# Reshaping an antibody against a DUF4926 protein

Our target is a DUF4926 domain-containing protein from Pseudomonadota, and the sequence we use may be just one domain of it.

The site is built around a set of strands carrying Tyr6, Val39, Glu40, Tyr42, Glu50, Glu52, Val54, Leu63 and Thr65. Loops add Ile24 and Phe25, Glu44 and Pro45, and Asp59 and Thr60, while a helix contributes Glu21 and Asp22. So we face an acidic surface interspersed with hydrophobic side chains. Every structure here is predicted, and every verdict on binding is computed from those structures rather than measured.

Here is the target: MIYKQYSVVKLKKLNRDFCKEDSIFGDSLPKVGDEAAIVEVYTEPTIGYELECVSENGDTSWLVTFSPEDAVFEVVYEST

And here is our starting antibody Fv: VH: EVQLVESGGGLVQPGGSLRLSCAASGFTVGHYIMSWVRQAPGKGLEWVATIMAVGGSTYYLDSVKGRFTISRDSSKNTLYLQMNSLRAEDTAVYYCAPFSERGFAYWGQGTLVTVSS VL: DIQMTQSPSSLSASVGDRVTITCKASQNIYDRLAWYQQKPGKAPKTLIYLASYLKTGVPSRFSGSGSGTDFTLTISSLQPEDFATYFCLQYRNSFLTFGQGTKVEIK

Predicted structure:
């Protein structure tokens, strides 16, 4: 299943460790409970979701590309 | 098809101001991380500013911080660069481009800014 | 701030030559490196992203290699349309840096 660009997902479970080198922007790492928008969907060479998570004041917390296997996602908002 | 059209360049004196526009079609500006990149005549490429897609955080080249402001207007599908206190070293062609972990995939044709007495 | 040192600044080559351009980062940028081609009067166009991935539609004579601090763009057999200026870009963090460029000229 491929999620649509600009859908919002919640991270229900993380299936790998994340490091600072995984994120281009922001000072935080992905954690369970984070909600993030899909800002880019890659379909080659493999499926990838570039996720942007923001803090409550609007600053970018992290920008990380996930494979579908990297986490269990819950769709909070599906883009049309 | 994706198209980016920069405009607003021209000749301006040192200390002056210009606002550059980047009108997009074939994609929604507010959905992408957007950047301005410049190139002085006969010189290399230099990143200038970035605005994040979701939160709208902004990042600037040190030499333009406090003088330039990147912004966007979703209703017009347009990215802006407000340039104040312009200096001779700001003379360049200015490109807009969306950014991702795959770098800059598309570029406009650029708009020339000339800062001279 | 991450500095990118690109070499050579220019080179002369003949059609059919193997061309190698290097970029060196002042600190570890992992694989966060892209290569661009620019012809006079034109906007840059992407060749390589994530150090080694060829953008769709780019001829297979272009290849990228390296990780960490040392990166290479190779053109295996130079064609007439490849005479251009080439730039690397590091995008490891929110402050992006291009190499100064390599002009590839006809010999």
């Amino acid at each position: 299943m491929i999620y649509k660009q600009y859908s919002v997902v919640k991270l229900k479970k993380l299936n790998r460790d994340f490091c600072k080198e995984d994120s281009i922007f922001g000072d935080s790492l992905p954690k369970v409970g984070d909600e993030a928008a899909i800002v880019e969907v890659y379909t080659e060479p493999t499926i990838g979701y570039e996720l942007e998570c923001v803090s409550e004041n609007g600053d970018t917390s992290w920008l990380v590309t996930f494979s579908p296997e990297d986490a269990v996602f819950e769709v909070v908002y599906e883009s049309t | 098809e994706v198209q980016l059209v920069e405009s607003g360049g021209g000749l301006v004196q040192p200390g002056g101001s210009l606002r550059l526009s980047c009108a997009a079609s074939g994609f929604t500006v507010g959905h992408y991380i957007m950047s301005w990149v410049r190139q002085a005549p006969g010189k290399g490429l230099e990143w200038v500013a970035t605005i994040m897609a979701v939160g709208g955080s902004t990042y600037y080249l040190d030499s333009v911080k406090g003088r330039f402001t990147i912004s966007r207007d979703s209703s017009k599908n347009t990215l802006y660069l407000q340039m104040n206190s312009l200096r001779a070293e700001d003379t360049a062609v200015y490109y807009c481009a969306p950014f991702s972990e795959r770098g800059f995939a598309y570029w406009g044709q650029g708009t020339l800014v000339t800062v001279s007495s | 701030d991450i500095q990118m040192t690109q070499s050579p600044s220019s080179l002369s080559a003949s059609v059919g030559d193997r061309v190698t351009i290097t970029c060196k980062a002042s600190q570890n940028i992992y694989d966060r490196l892209a290569w661009y081609q620019q012809k006079p009067g034109k906007a840059p166009k992407t060749l390589i992203y994530l150090a080694s991935y060829l953008k769709t539609g780019v001829p297979s004579r272009f290849s990228g290699s390296g990780s960490g601090t040392d990166f290479t763009l190779t053109i295996s057999s130079l064609q007439p349309e490849d005479f251009a200026t080439y730039f690397c870009l590091q995008y490891r963090n929110s402050f992006l840096t291009f190499g100064q460029g390599t002009k590839v000229e006809i010999k």

Numbering runs sequentially along each chain, without a standard antibody scheme. Antibody residues are marked VH or VL, and unmarked residues belong to the target. We compare each step with the parent sequence, meaning the best design so far.

## 1. VH G55S and VL F95Y

We begin with G55S in VH and F95Y in VL, and together they are predicted to strengthen binding. VH Gly55, in CDR-H2, offers only a backbone hydrogen bond to Glu52. Serine keeps that bond, adds hydrogen bonds to Glu52 and Thr60, and nestles against Val54 and Asp59. VL position 95, in CDR-L3, makes no consistent contact with either ring.

A small hydroxyl suits such polar neighbors, so the serine is the likelier contributor, though we cannot separate the two. Both enter the parent sequence.

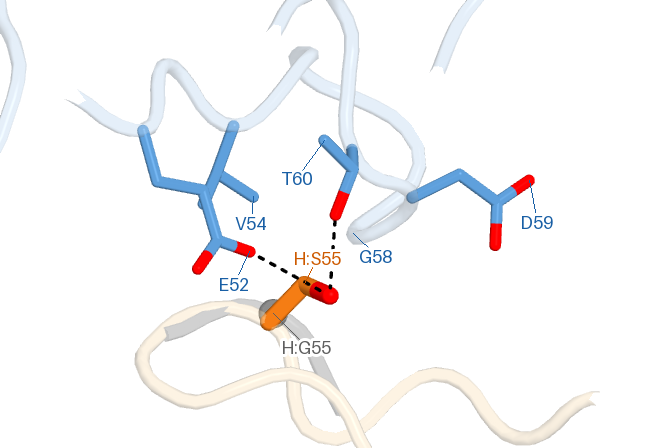
VH G55S beside Glu52, Val54, Asp59 and Thr60, with the old side chain in gray, the new one in orange and the target's residues in blue. Throughout, dashed lines are the polar contacts of just the one model drawn; the text goes by what most predictions agree on, which may be fewer bonds.

## 2. VH R102K and VL N93S

Now we try VH R102K with VL N93S, and computed binding goes down sharply. VH Arg102, in CDR-H3, lies against Tyr42 and hydrogen-bonds to the backbone of Glu44. Lysine still meets the ring but loses the bond. VL position 93 is peripheral before and after, and VL Arg32 gives up its bond to the Glu21 backbone as VL Arg92 gains one.

Notice that the charge is preserved. If VH position 102 is responsible, something more matters, perhaps arginine's flat guanidinium group. We keep the parent sequence.

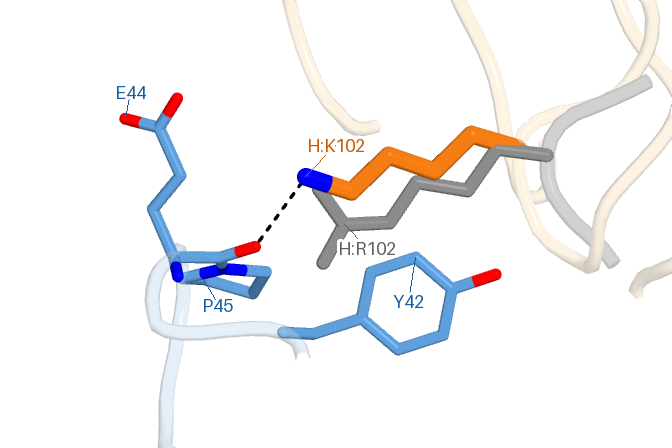
VH R102K with Tyr42, Glu44 and Pro45.

## 3. VH H31S and VH S55L

The pair VH H31S and VH S55L is predicted to destabilize the complex severely. No reliable binding pose emerges, so we can only ask what is being replaced. VH His31, in CDR-H1, rests on Tyr6, and VH Ser55 bonds to Glu52 and Thr60. Leucine has no hydroxyl and may crowd that polar corner, but shrinking the histidine could also matter. Neither substitution stays.

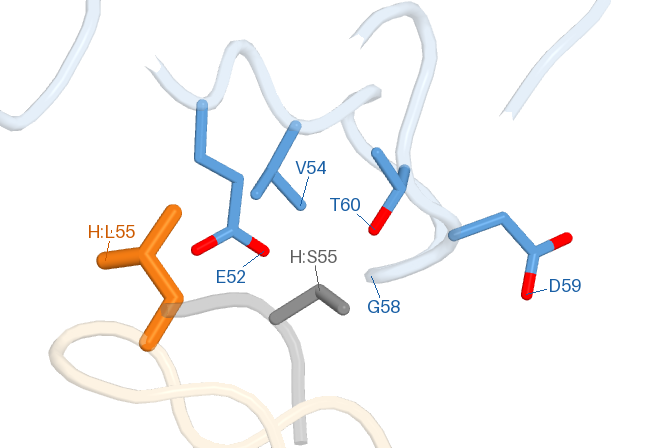
VH S55L with Glu52, Val54, Asp59 and Thr60.

## 4. VH G30N and VL R92F

With VH G30N and VL R92F, predicted affinity is about unchanged. VH position 30 only grazes Tyr6 as either residue. In CDR-L3, VL Arg92 hydrogen-bonds to the backbone of Lys20 and Ser23, whereas phenylalanine leans on Glu21. Either those bonds are worth little or the new contact compensates. The parent sequence stands.

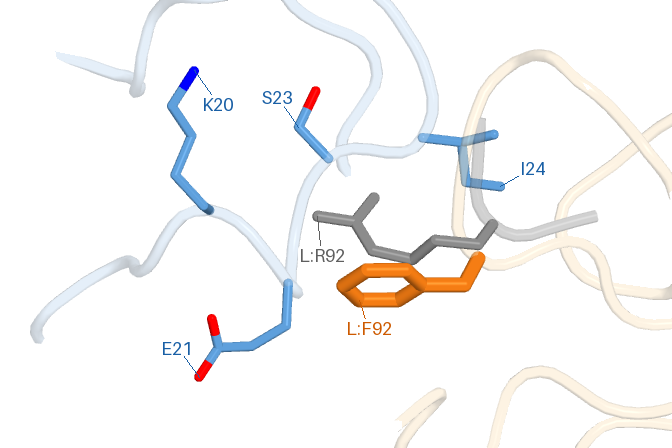
VL R92F with Lys20, Glu21, Ser23 and Ile24.

## 5. VH H31R and VL Y91L

Next come VH H31R and VL Y91L, and the predicted effect is positive. VH Arg31 keeps the contact with Tyr6, makes a backbone hydrogen bond to Gln5, and reaches Ser79 with another hydrogen bond. VL Leu91 draws away from Ile24, where the tyrosine sat, and VL Arg92 lets go of the Lys20 backbone.

A long, positive side chain is a reasonable match for an acidic target, but the gain belongs to the pair. We carry both forward.

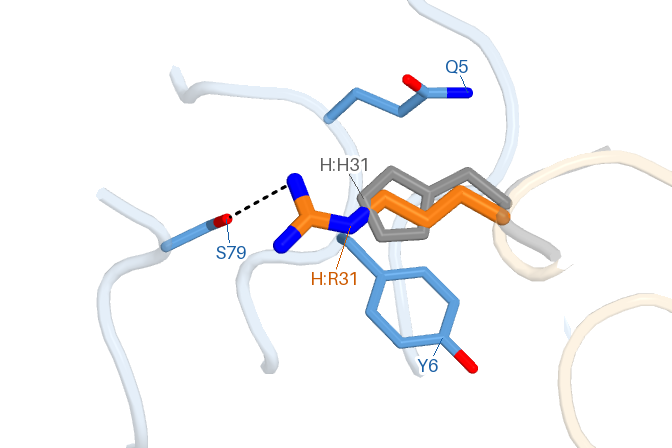
VH H31R with Gln5, Tyr6 and Ser79.

## 6. VH S100T and VH R102Y

Two substitutions in CDR-H3, VH S100T and VH R102Y, leave computed binding roughly level. Threonine preserves the serine's hydrogen bond to Tyr42 and, with its extra methyl group, also presses against Glu40 and Tyr42. VH Tyr102 stays on Tyr42 but loses the bond to Glu44.

So that bond can be spared, at least alongside the threonine. Perhaps an aromatic ring can stand in for arginine's flat face in a way lysine cannot. We adopt neither change.

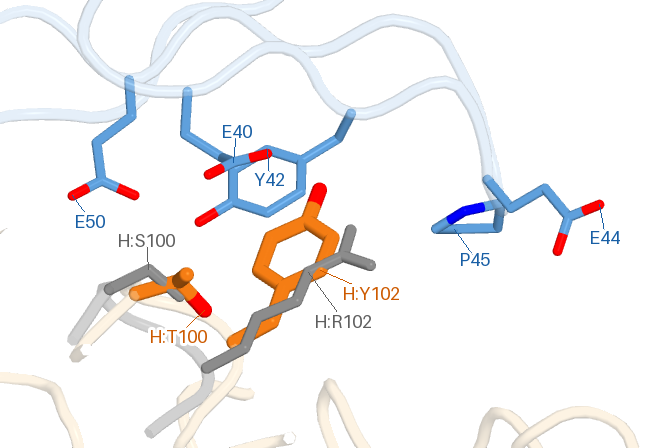
VH S100T and VH R102Y with Glu40, Tyr42, Glu44 and Glu50.

## 7. VH V54N and VH S55H

When we combine VH V54N and VH S55H, predicted affinity decreases steeply. The complex cannot be modelled with confidence. In the parent sequence, VH Val54 fits against Tyr6, Glu52 and the target's own Val54, and both CDR-H2 residues bond to Glu52 through their backbones. Making one polar and the other bulky plausibly disrupts a close fit, though we cannot apportion the damage. Both are dropped.

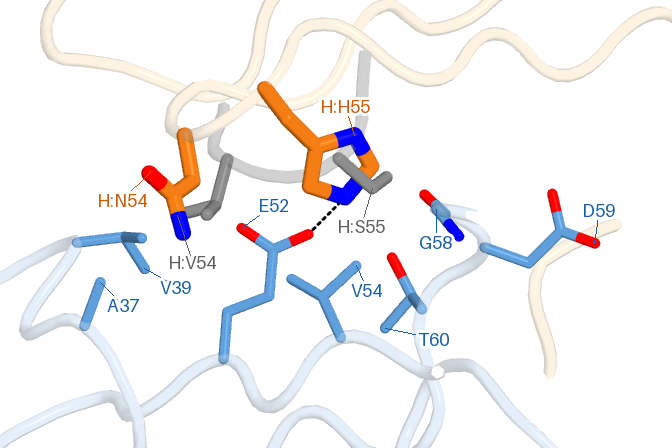
VH V54N and VH S55H with Val39, Glu52, Val54 and Thr60.

## 8. VH R102S

VH R102S, on its own, is predicted to weaken binding greatly. Serine hardly reaches Tyr42, and the bond to the Glu44 backbone disappears. Contacts also shift farther away, with VH Ala53 leaving Val39 and VH Thr50 meeting Phe25.

Here we can assign the loss to a single position. Since tyrosine is tolerated without the Glu44 bond, the likely problem is that serine leaves Tyr42 uncovered. The arginine stays.

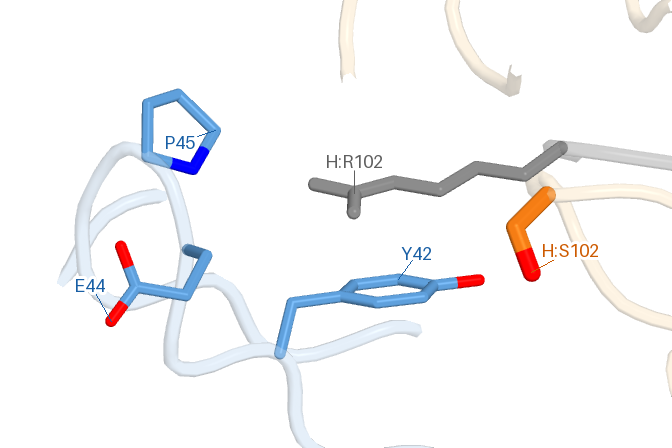
VH R102S with Tyr42, Glu44 and Pro45.

## 9. VH S100T and VL N93T

Pairing VH S100T with VL N93T makes little difference to predicted affinity. VH Thr100 again keeps the hydrogen bond to Tyr42 and adds contact with Glu40, while VL position 93 still only brushes Ile24. Next door, VH Glu101 moves off Tyr42 toward Leu63 and bonds to the Thr65 backbone, but comes close to the like-charged Glu50. These gains and costs may cancel, and the parent sequence is unchanged.

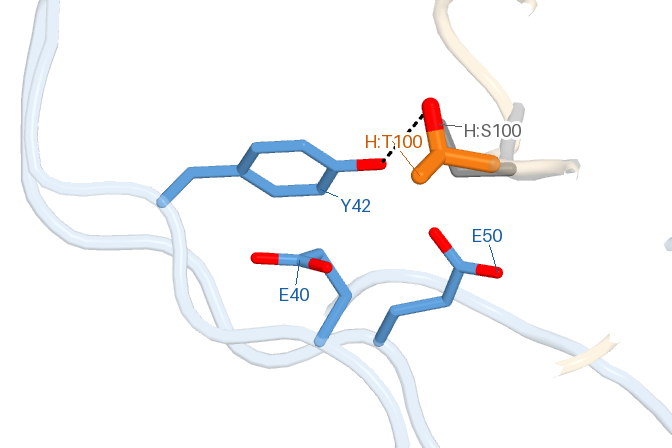
VH S100T with Glu40, Tyr42 and Glu50.

## 10. VL S94E

For VL S94E, the predicted effect is essentially neutral. Serine and glutamate both lie against Phe25 from CDR-L3. You might expect an acidic target to repel another acid, but the neighbor here is uncharged, and the carboxylate may be free to point into solvent. We keep the serine.

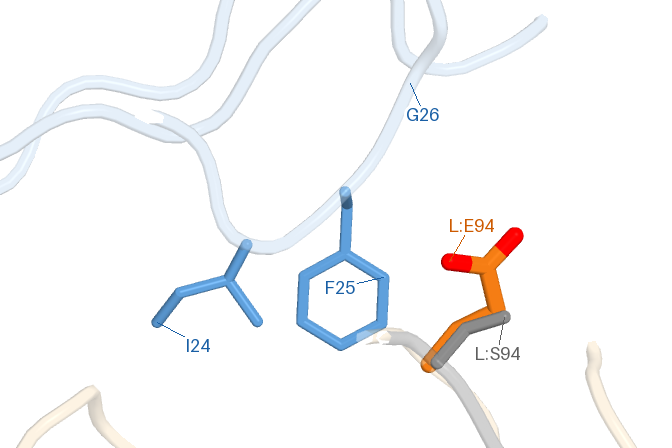
VL S94E with Ile24, Phe25 and Gly26.

## 11. VH V54D

We make the single substitution VH V54D, and the predicted effect is strongly negative. The aspartate retains the backbone bond to Glu52 and still touches Val54, but it loses Tyr6 and puts its charge right beside that of Glu52. Its neighbor VH Ala53 also loses a backbone bond to Glu52.

Repulsion probably adds to the cost of placing a polar group where a hydrophobic one fits, a cost the asparagine in step 7 may share. The valine remains.

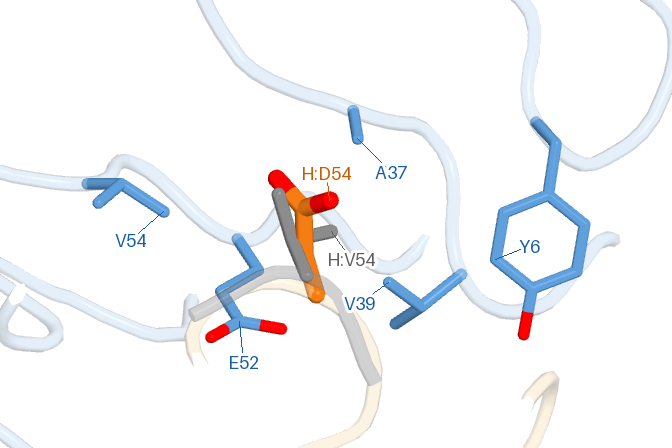
VH V54D with Tyr6, Val39, Glu52 and Val54.

## 12. VL L96P

VL L96P is predicted to stabilize the complex. The leucine, in CDR-L3, has no lasting contact with the target, whereas proline settles against Ile24 and Phe25. VH Trp47, from the framework, and VH Thr50 now meet Phe25 too, and VH Met52 reaches Leu63. In exchange, VH Ser57 loses a bond to Asp59, and VH Glu101 eases away from Tyr42 and Thr65.

Proline is compact and restricts the backbone, so it may shape the loop to let both chains close around Phe25. It joins the parent sequence.

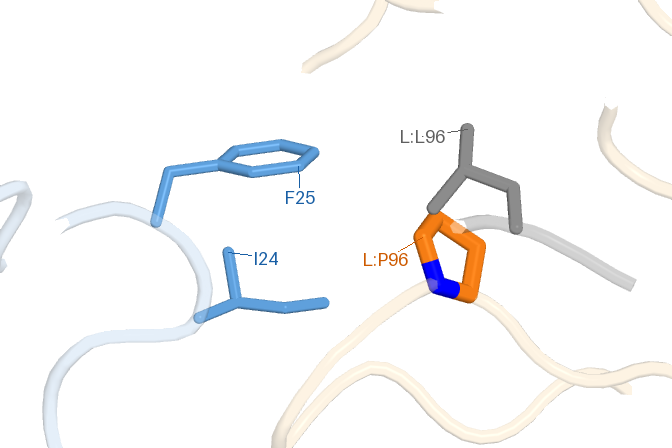
VL L96P with Ile24 and Phe25.

## 13. VH S57N and VH F99L

With VH S57N and VH F99L, we see predicted affinity decrease a great deal. In CDR-H2, the asparagine trades the serine's bond to the Thr60 backbone for one to Asp59. In CDR-H3, VH Phe99 covers both Ile24 and Phe25, but leucine reaches only Phe25, and VH Trp47 loses that ring as well. A looser hydrophobic pocket is a plausible cause, as is the redirected bond. We discard both.

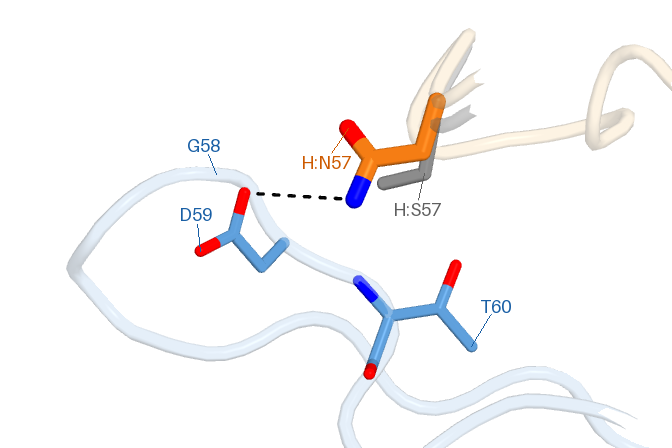
VH S57N with Gly58, Asp59 and Thr60.

## 14. VH R102T and VL L91M

Computed binding goes down by a wide margin with VH R102T and VL L91M. Threonine, like serine before it, scarcely meets Tyr42 and makes no bond to Glu44. VL position 91 remains at the fringe of Ile24. Elsewhere, VH Trp47 leaves Phe25 and VH Ala53 loses its bond to Glu52. The resemblance to step 8 points toward the short side chain at VH position 102, without clearing the methionine. The parent sequence holds.

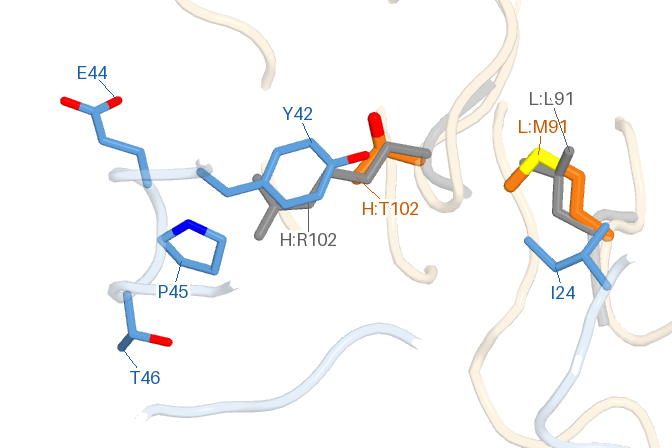
VH R102T and VL L91M with Ile24, Tyr42 and Glu44.

## 15. VH Y32T and VH S100T

Put VH Y32T together with VH S100T, and predicted affinity increases. VH Tyr32, in CDR-H1, touches Gln5 and hydrogen-bonds to it, while its replacement makes no regular contact. VH Thr100 rests against Glu40, this time without the bond to Tyr42, and VH Val54 loses Tyr6.

The contacts, mostly losses, do not explain the gain. VH S100T has appeared in two neutral pairs, which hints at a role for VH Y32T, but neither is tested alone. Both go forward.

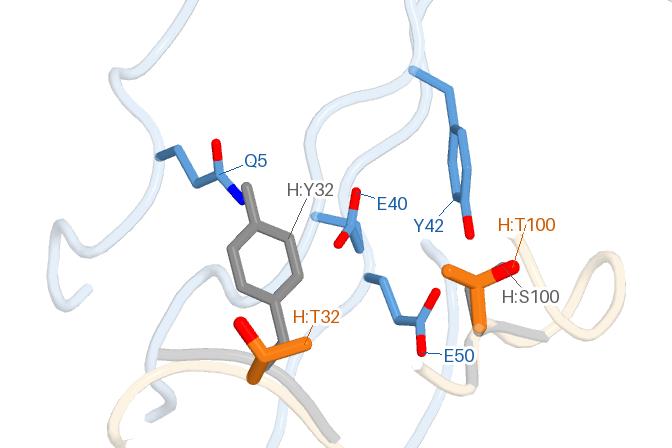
VH Y32T and VH S100T with Gln5, Glu40, Tyr42 and Glu50.

## 16. VH M52D and VH R102W

VH M52D plus VH R102W is predicted to weaken binding drastically. Again there is no trustworthy pose to inspect. VH Met52, in CDR-H2, normally spans Phe25, Glu52, Thr60 and Leu63, so aspartate would bring a negative charge into a partly hydrophobic spot beside a glutamate. Tryptophan might also be too large beside Tyr42, but this pair cannot tell us. We keep neither.

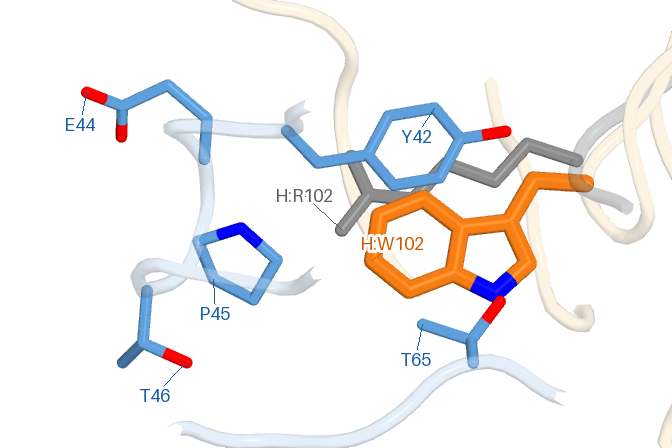
VH R102W with Tyr42, Glu44, Pro45 and Thr65.

## 17. VH R102Y and VL P96R

The combination of VH R102Y and VL P96R has a large negative predicted effect. VH Tyr102 lies against Tyr42 and Pro45, without the bond to Glu44. VL Arg96 gives up the proline's contact with Phe25 and only skims Ile24.

The tyrosine is tolerated in step 6, so suspicion falls on the long, charged arginine at the hydrophobic pocket, although the background has changed since then. Both substitutions are set aside.

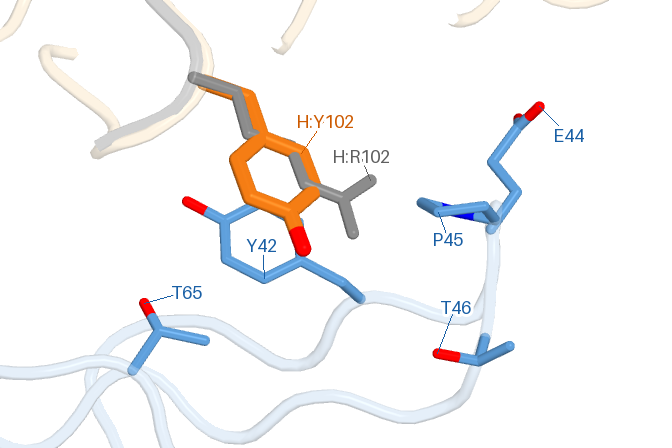
VH R102Y with Tyr42, Glu44 and Pro45.

## 18. VH R31G and VH Y59L

VH R31G with VH Y59L leaves predicted affinity about where it is. In this parent sequence VH Arg31 simply rests on Tyr6, its earlier hydrogen bonds gone, and glycine only just approaches Tyr6 and Val39. In CDR-H2, VH Leu59 maintains the tyrosine's contact with Phe25, and VL Ser94 gains a backbone bond to Ile24. The arginine therefore seems dispensable in this setting, which tempers our reading of step 5. We retain the parent sequence.

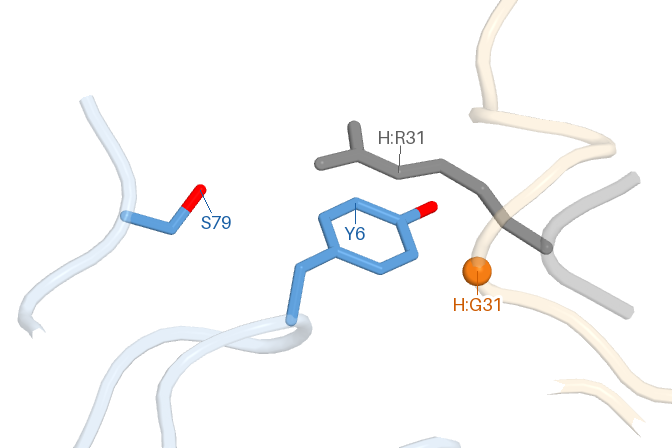
VH R31G with Tyr6 and Ser79.

## What this target wants

Our best design comes from step 15, and it carries H31R, Y32T, G55S and S100T in VH, with Y91L, F95Y and L96P in VL. Its interface is modelled with confidence, and it is predicted to bind far more strongly than the starting antibody.

Here is its sequence: VH: EVQLVESGGGLVQPGGSLRLSCAASGFTVGRTIMSWVRQAPGKGLEWVATIMAVSGSTYYLDSVKGRFTISRDSSKNTLYLQMNSLRAEDTAVYYCAPFTERGFAYWGQGTLVTVSS VL: DIQMTQSPSSLSASVGDRVTITCKASQNIYDRLAWYQQKPGKAPKTLIYLASYLKTGVPSRFSGSGSGTDFTLTISSLQPEDFATYFCLQLRNSYPTFGQGTKVEIK

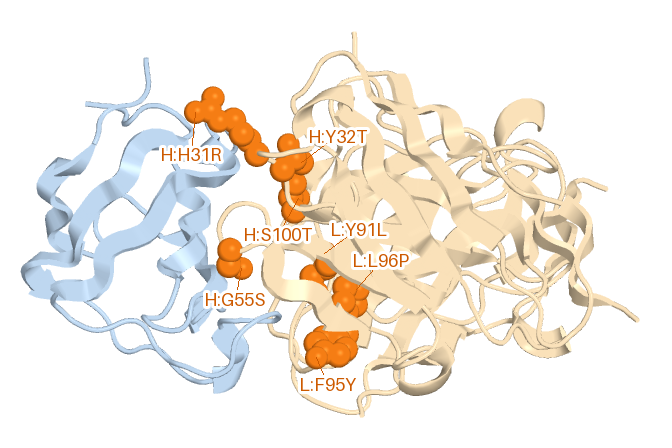
The whole final complex, with the target in pale blue, the antibody in pale orange and the side chains that differ from the start as orange spheres.

So what do the predictions favor? First, they favor a snug hydrophobic pocket around Phe25, lined by VH Trp47, Thr50, Met52, Tyr59 and Phe99 and by VL Tyr95 and Pro96. The proline is the only gain we can trace to a single substitution.

Second, they favor a close fit of CDR-H2 against Glu52, with backbone hydrogen bonds from VH positions 53 to 55. That means hydrophobic side chains at VH positions 52 and 54, and small hydroxyls at VH positions 55 and 57 to bond with Thr60.

Third, they favor a large, flat-ended side chain at VH position 102 to cover Tyr42, while VH Glu101 bonds to Thr65. Arginine also reaches the Glu44 backbone, and tyrosine is tolerated in one pairing.

The clearest things to avoid are an acid at VH position 54 and a short side chain at VH position 102. From paired substitutions, the predictions also caution against an acid at VH position 52, bulk at VH position 55, lysine at VH position 102, arginine at VL position 96, and VH S57N together with VH F99L. They leave more freedom at the edges, at VH position 30 and VL positions 92 and 94.